A minibinder for a Dermabacter deaminase-reductase protein

The target is a bacterial bifunctional deaminase-reductase C-terminal domain-containing protein from Dermabacter.

Target sequence: MASHAHDKNTPLTRLIGAGVPVTPEEFRLDDEGARALGSLLAFPSDRVHVRSMMNQSLDGAIAGGDGTSASLSNPWDFFTLTVLRALADIIVCGANTVRSEDYRRPSGRPALRTEALRPRGAEFPALAIVTTSGEIPEHIDQAWPTFLICPPGRGTHVARVSGFESEAIIEAGRAQEIVRALAERGFLGIQVEGGPRVNGMFAEDEAFDELVWTRSAITVGGDAPRASVGSAHHLAWRLADLFHSPGAQIERYVRTHPKETP

Starting binder sequence: MYRRRRLSSKEREIRREIQDFLDSIEYPLDEAKYWLRYYKNQNGPDDPDVDEFIEALKELKELVREIYRFLDRIFR

Structure prediction before any mutation:
């Protein structure tokens, strides 16, 4: 008999809340579940908040043999991703990840189209691409509000290569400068979706307020990079929420101590 | 650089309804793709029929996205 754990009706189940075991709370993979999960994971409306979102295998891979996350795919992570993107004001991602994962403007979730859930109140999240070269994939929808983030002094070069206007180009050498520049543009709910170097940039500058990471229930082996690479650092995290499904665990972590301004 | 085009409140309502319809098509295509990938990951070796179905879903999604681009041109 097929396992009911793989049924389309199998929900995400919250087992840890506010850091402690709770009465299990189910989030069906439908509009009602999306509203409930969206309410739970909404960004603060009154301050900048930086969320990391990643999917990785049990053995720590963020990509399979084809260089993409396709082998990590599961419907519970997909559902969570669609909710998280519907909550964010802006998605921050490295150019290589935009290219390899074929990033497209999220289709949206009408169930989450309320101003109370997305701090900026836009219909869709914007995109910020971290790039040194300014080479931007042609498949990026021209209607998708997009910014380019590049090292200090690279702005003119990136503008020339990309064709983007100077107002859409942000020169920043550290993650906190990126966050400040986005906040100045009215983006309060900031979701960082990788890749490994961008995650490392944000981690080493202590720019993440929370992690919402998926652990997919597979192993892939190989030489895939870690979720975060860059300068060595040591940051402690506390598990705030755990959502269980047959195919993946979604883990929400917050800083052990409140983030300090450097 | 992106700036939301100015639309009347009636035009915004019409655009939203069409957008919701397109979302109602695109989301099930993505959902099916993620379920097929999950099935494939759970059952081992490549299955050419599943791979072909995933490619067909991707093709349909591209057509939907062409309609999104057309919508954006009409309501700019």
């Amino acid at each position: 008999m097929a396992s009911h754990a793989h049924d389309k009706n199998t929900p995400l189940t919250r087992l840890i809340g506010a850091g402690v075991p709770v009465t299990p709370e189910e989030f069906r993979l439908d509009d009602e579940g999306a509203r409930a999960l969206g309410s739970l994971l909404a960004f603060p409306s009154d301050r900048v908040h930086v969320r990391s979102m990643m999917n990785q295998s049990l053995d720590g891979a963020i990509a399979g043999g084809d260089g993409t996350s396709a082998s990590l795919s599961n419907p519970w992570d997909f559902f969570t991703l669609t909710v998280l993107r519907a909550l964010a004001d802006i998605i921050v991602c490295g150019a290589n990840t935009v290219r390899s994962e074929d990033y497209r403007r999220p289709s949206g979730r009408p169930a989450l189209r309320t101003e109370a859930l997305r701090p900026r109140g836009a219909e869709f999240p914007a995109l910020a691409i971290v790039t040194t070269s300014g080479e931007i994939p042609e498949h990026i929808d021209q209607a998708w509000p997009t910014f380019l983030i590049c090292p200090p002094g690279r702005g003119t070069h990136v503008a020339r290569v990309s064709g983007f206007e100077s107002e859409a180009i942000i020169e920043a050498g550290r993650a906190q400068e990126i966050v400040r520049a986005l906040a100045e543009r009215g983006f309060l709910g900031i979701q960082v979706e990788g890749g490994p170097r961008v995650n490392g940039m944000f981690a080493e500058d202590e720019a993440f307020d929370e992690l919402v990471w998926t652990r997919s229930a597979i192993t892939v082996g190989g030489d895939a990079p870690r979720a975060s690479v860059g300068s060595a650092h040591h940051l402690a995290w506390r598990l705030a929420d755990l959502f269980h499904s047959p195919g993946a665990q979604i883990e929400r972590y917050v800083r052990t101590h409140p983030k300090e301004t450097p | 650089m992106y700036r939301r085009r100015r639309l009347s409140s009636k035009e915004r309502e019409i655009r939203r309804e069409i957008q919701d319809f397109l979302d109602s098509i695109e989301y099930p295509l993505d959902e099916a793709k993620y379920w097929l990938r999950y099935y494939k990951n759970q059952n081992g070796p490549d299955d050419p029929d599943v791979d072909e179905f995933i490619e067909a879903l991707k093709e349909l999604k591209e057509l939907v996205r062409e309609i999104y681009r057309f919508l954006d041109r009409i309501f700019r």

All structures and binding effects described here are computed predictions, and none has been measured.

Should the paired substitutions Y34S and R65H be avoided? No, they are predicted to boost binding. On the binder's first helix, the bulky Y34 lies against the target's S73, N74 and F78, while the smaller serine sits by P75 and F78. On the second helix, R65 hydrogen-bonds to the backbone of target R105 but brings two positive charges together. Histidine rests against target R104 instead. Relief of that repulsion may help, though neither substitution is tested alone. This candidate becomes the parent sequence, the base for further changes.

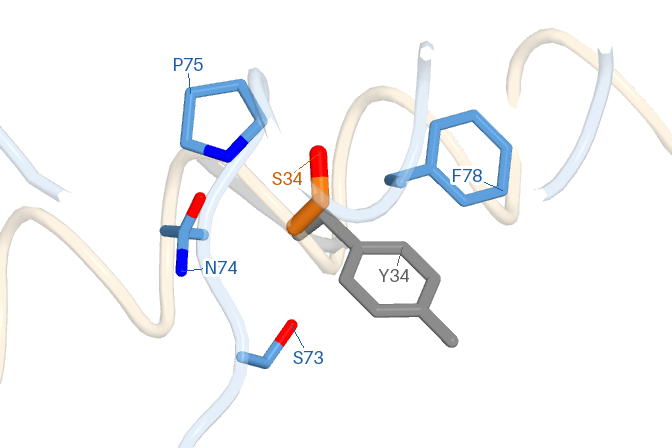
Y34S beside target S73, N74, P75 and F78, with the old side chain in gray, the new one in orange and target residues in blue. The close-ups each come from a single predicted structure, whose polar contacts are dashed; the text counts only contacts that most of the models share.

Where does the Y2R candidate land relative to the parent sequence? On par in predicted binding, so the parent stays. Y2, in the binder's opening loop, only grazes the target's Q142, T146 and A168, and arginine finds no lasting partner. There seems to be little here to lose.

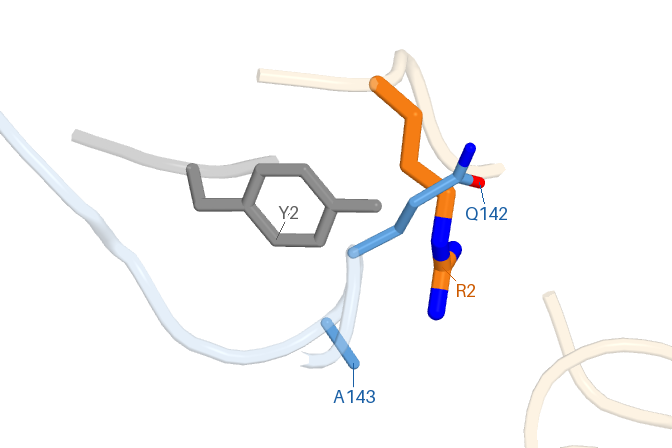
Y2R near target Q142 and A143, with the old binder laid onto the new pose.

Are M1G and D23S together enhancing, neutral or detrimental? Neutral, by prediction, and they are not kept. The binder's M1 only brushes the target, and glycine makes no steady contact. D23, on the first helix, lies against target S107 and forms a salt bridge with R113, whereas serine touches P110. In this parent, the loss of that bridge appears tolerable.

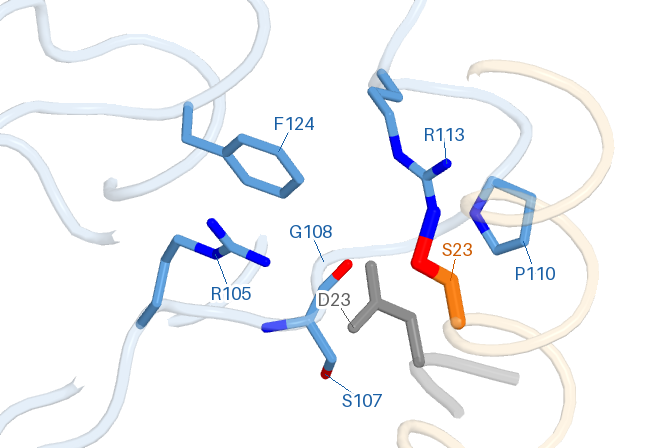
D23S among target R105, S107, G108, P110, R113 and F124.

Which way does affinity move with D23H and E31I? The modelled affinity stays about level, and the parent is unchanged. Histidine gives up the bridge to target R113 but hydrogen-bonds to S107 and the G108 backbone, and lies against R109 and P110. Farther along the helix, binder E31 touches target F78 and pairs with R109, while isoleucine meets only P75. The new contacts may offset the lost charge pairs.

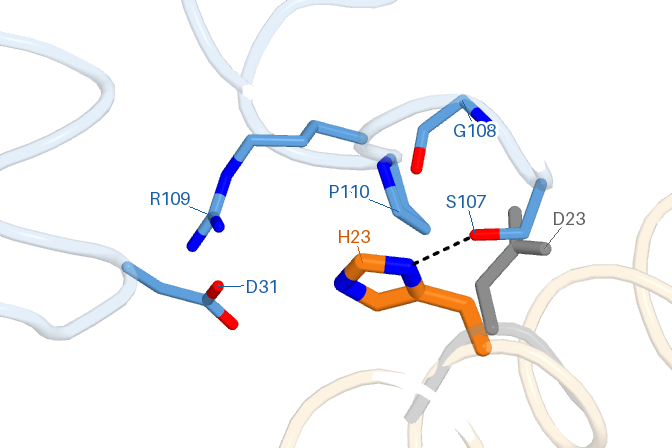
D23H by target S107, G108, R109 and P110, with the old binder laid onto the new pose.

Is a candidate with E31Y and R37K worth pursuing? No, it is expected to bind worse and is set aside. Tyrosine keeps contact with target F78 and adds L29, but cannot form the salt bridge to R109. Lysine at binder position 37 still reaches target S73 but loses A70. The previous candidate shed the same bridge without a net penalty, so that loss alone is an incomplete explanation, and either substitution could be responsible.

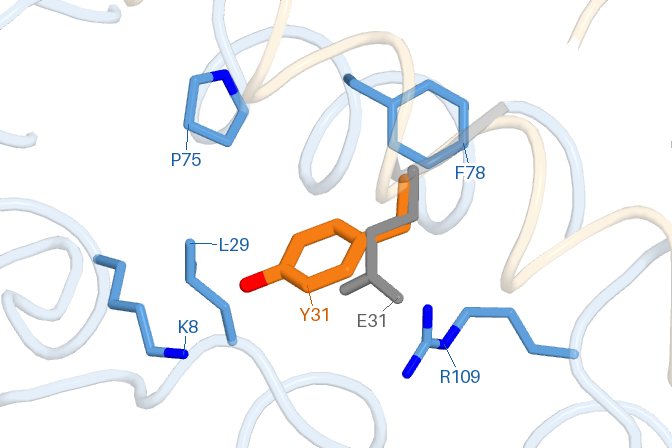
E31Y with target K8, L29, P75, F78 and R109.

What happens when the binder carries N41A and E62F? Predicted binding stays roughly level, so the parent remains. Binder N41 hydrogen-bonds to the backbone of target S71 and leans on I218, which alanine only skims. E62, on the second helix, pairs with target R104, while phenylalanine finds no stable contact. Neither polar link looks essential.

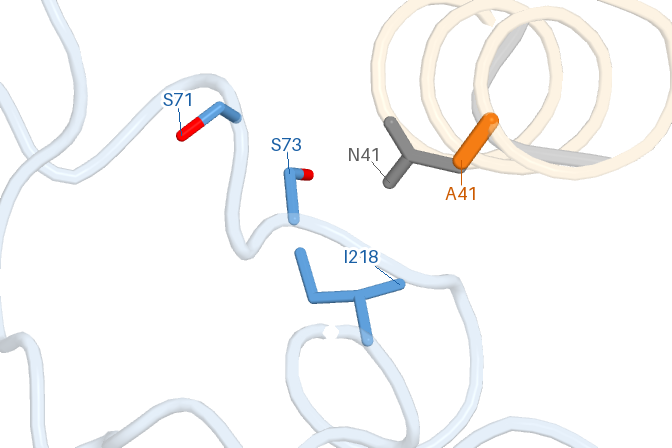
N41A near target S71, S73 and I218.

Should S24D be avoided? No, it improves predicted binding. S24, on the binder's first helix, has no steady partner, but aspartate forms a salt bridge with target R113. Its neighbor D23 already pairs with that arginine, and a second carboxylate probably suits this positively charged loop. A hydrogen bond from binder Q19 to target R105 disappears, but it also vanishes in several neutral candidates and seems to matter little. S24D joins the parent sequence.

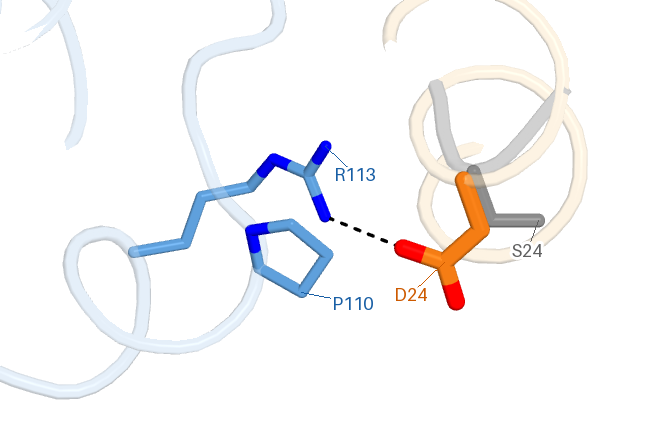
S24D beside target P110 and R113.

Where does a candidate with Y27A and Y38F land against the new parent? Far below it in predicted binding, and it is dropped. Binder Y27 nestles against the target's F78, T82, G108 and R109 and hydrogen-bonds to R109. Alanine hardly reaches the surface, and binder E31 also loses its hold on F78. Phenylalanine at 38 preserves the tyrosine's contacts with target N74, P75, W76 and G247 and adds H6. The missing ring at 27 is therefore the likelier cause, although the pair cannot prove it.

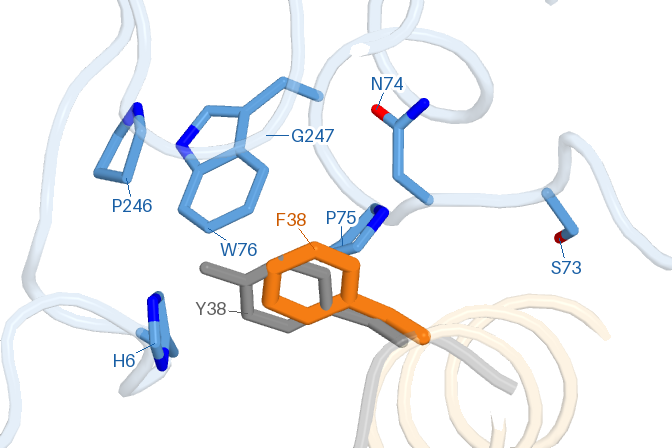
Y38F among target H6, S73, N74, P75, W76, P246 and G247.

Is D23S on its own enhancing, neutral or detrimental? Detrimental, according to the prediction, so aspartate stays. With D24 beside it, binder D23 now forms salt bridges to both R105 and R113 of the target, touches S107 and makes a backbone hydrogen bond to R113. Serine only grazes S107 and R113. The same substitution was tolerated earlier alongside M1G, when D23 had no bridge to R105, which suggests that the position has more to lose in this parent.

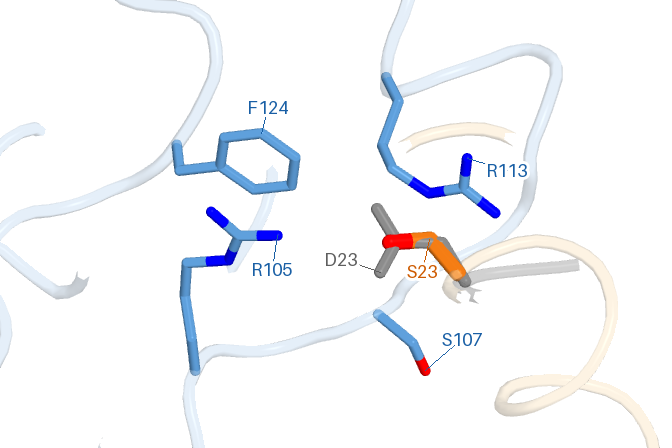
D23S with target R105, S107, R113 and F124.

Which direction does affinity take with S34D and N43Y? Downward in the model, and neither is carried forward. Aspartate at binder position 34 keeps the contact with target F78 and adds a hydrogen bond to S73, while neighboring binder W35 loses touch with target W76. Position 43 has no steady target contact with either side chain. A charge beside the F78 ring may be costly, but the contacts do not settle the cause.

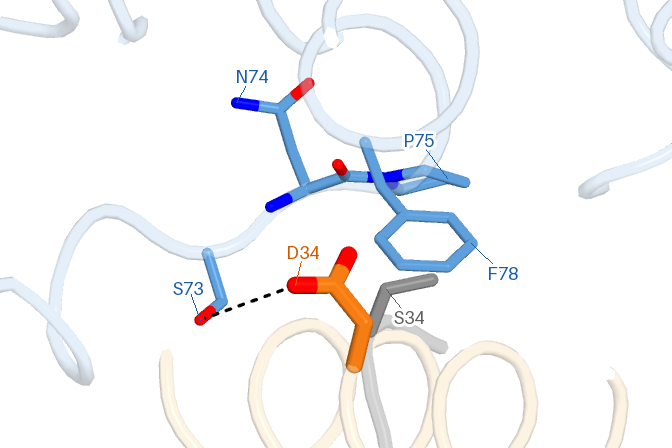
S34D next to target S73, N74, P75 and F78.

Is the Y27F candidate worth pursuing? Not for binding, which is predicted to be about the same, so the parent keeps its tyrosine. Phenylalanine loses the hydrogen bond to target R109 but still fits against F78, T82, G108 and R109, and also reaches P110. Taken with the alanine candidate, this suggests that the ring does the work and the hydroxyl is optional.

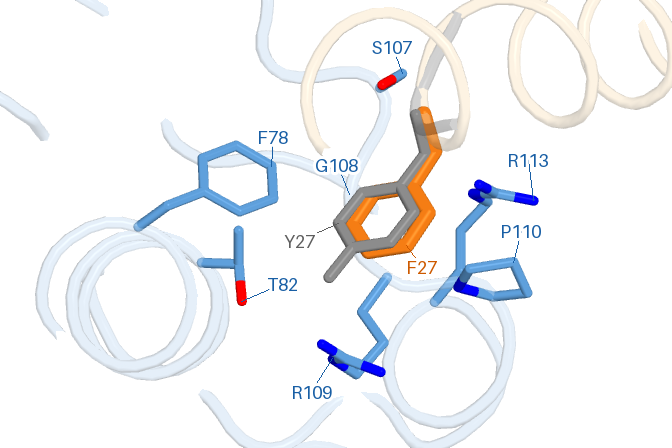
Y27F among target F78, T82, S107, G108, R109, P110 and R113.

What happens to binding with D24G and W35Q? It is predicted to deteriorate sharply, and the parent stands. Glycine removes the salt bridge to target R113 and may also loosen the helix. The broad ring of binder W35 covers target D7, K8, P75 and W76, of which glutamine retains only K8. Binder D23 also loses its bridge to target R105. Both a charge pair and a hydrophobic patch suffer, so the drop cannot be assigned to one substitution.

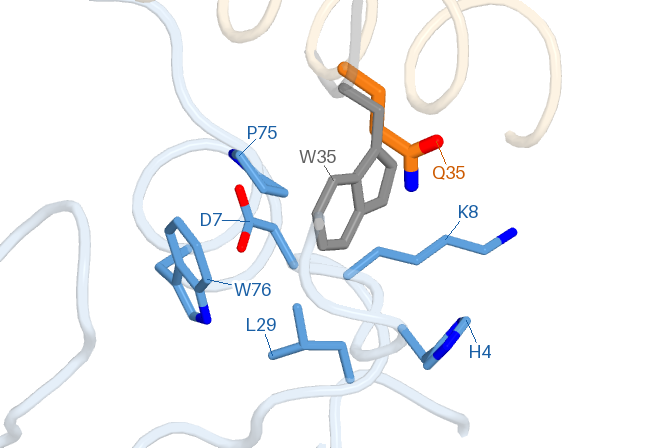
W35Q with target H4, D7, K8, L29, P75 and W76.

Should N43Q and H65F be avoided? As a pair, yes: computed binding drops, and they are discarded. Binder position 43 again makes no lasting contact. H65 both touches and hydrogen-bonds to target R104, whereas phenylalanine can only rest against it. Elsewhere, binder D23 loses its bridge to target R113 while gaining a hydrogen bond to S107. The cost could come from this rearrangement or from the less polar ring at 65.

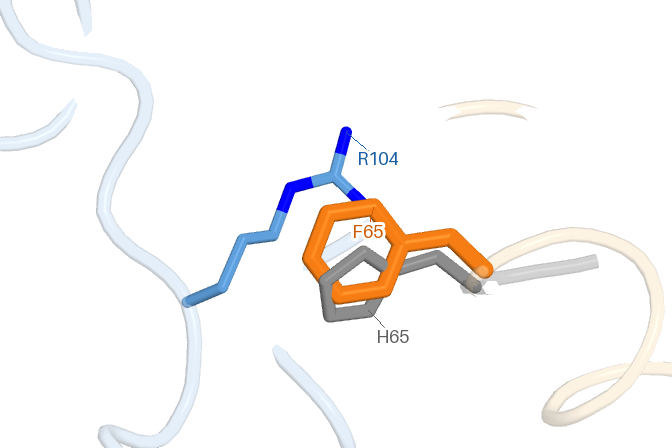
H65F against target R104.

Where does the D23L candidate land relative to the parent sequence? Below it in predicted affinity, and it is not adopted. Leucine makes contact with target S107, R113 and F124 but forfeits the salt bridges to R105 and R113. Hydrophobic bulk seems a poor exchange for a negative charge between arginines.

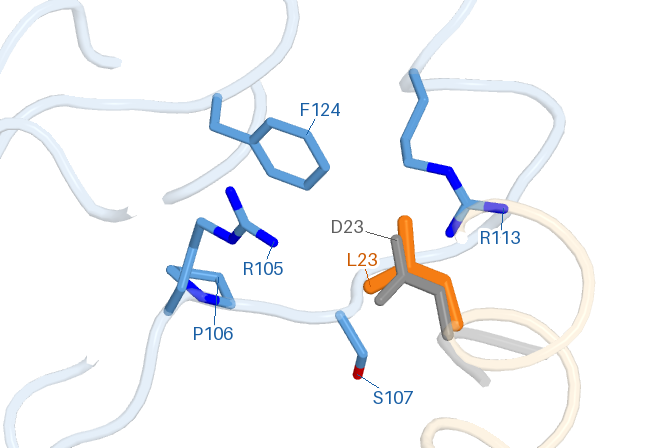
D23L among target R105, P106, S107, R113 and F124.

Is the combination of Q19Y and D23Q enhancing, neutral or detrimental? The prediction is detrimental, leaving the parent in place. Tyrosine at binder position 19 lies against target R105, just as glutamine does. At 23, glutamine keeps the contacts with target S107 and R113, including the backbone hydrogen bond, but has no charge for the salt bridges. That fits the serine and leucine results in this parent, though Q19Y may contribute.

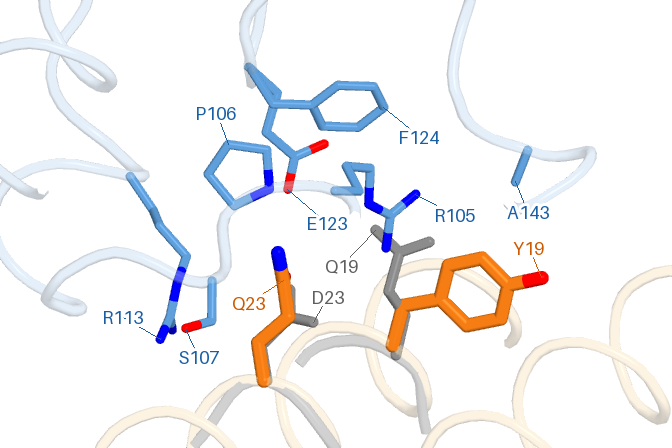
D23Q and Q19Y with target R105, P106, S107, R113, E123, F124 and A143.

Which way does affinity move with M1G and D72N? Upward, in the prediction. Glycine removes only a faint contact with target G163 and E165. D72, on the binder's second helix, sits close to the like charge of target D141. Asparagine has a similar shape without the charge, and it hydrogen-bonds to D141 and touches A143. Trading repulsion for a hydrogen bond is the likelier source of the gain, although D72N is not tested alone. The hydrogen bond from binder H65 to target R104 is lost, so it appears dispensable. Both substitutions are kept.

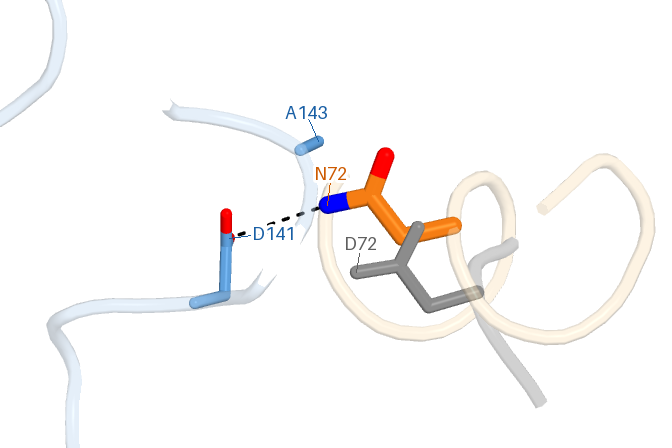
D72N beside target D141 and A143.

This last candidate is the best overall. It carries M1G, S24D, Y34S, R65H and D72N, has a confidently modelled interface, and is predicted to bind far better than the starting design.

Final binder sequence: GYRRRRLSSKEREIRREIQDFLDDIEYPLDEAKSWLRYYKNQNGPDDPDVDEFIEALKELKELVHEIYRFLNRIFR

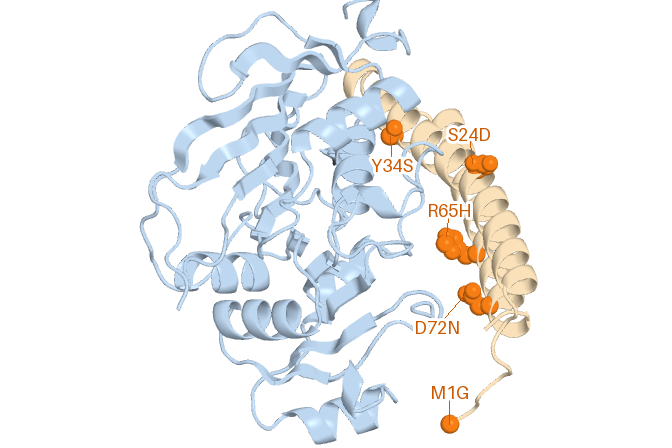
The final complex, with the target in pale blue, the binder in pale orange and side chains that differ from the start as orange spheres.

The predictions favor a binder whose first helix offers both negative charge and aromatic rings. Aspartates at 23 and 24 suit the target's arginines, with both engaging R113 and D23 also reaching R105. Position 27 appears to need a ring, tyrosine or phenylalanine, against target F78, T82 and R109. Binder W35 and Y38 cover the target's P75 and W76, and the favored design keeps a small, uncharged serine at 34. On the second helix, it has histidine at 65 beside target R104 and asparagine at 72 facing D141.

The same predictions argue against removing the charge at 23 once D24 is present, stripping the rings from 27 or 35, and placing like charges next to target R105 or D141, though the last two lessons rest on paired substitutions. The binder's first two residues seem to contribute little to the interface.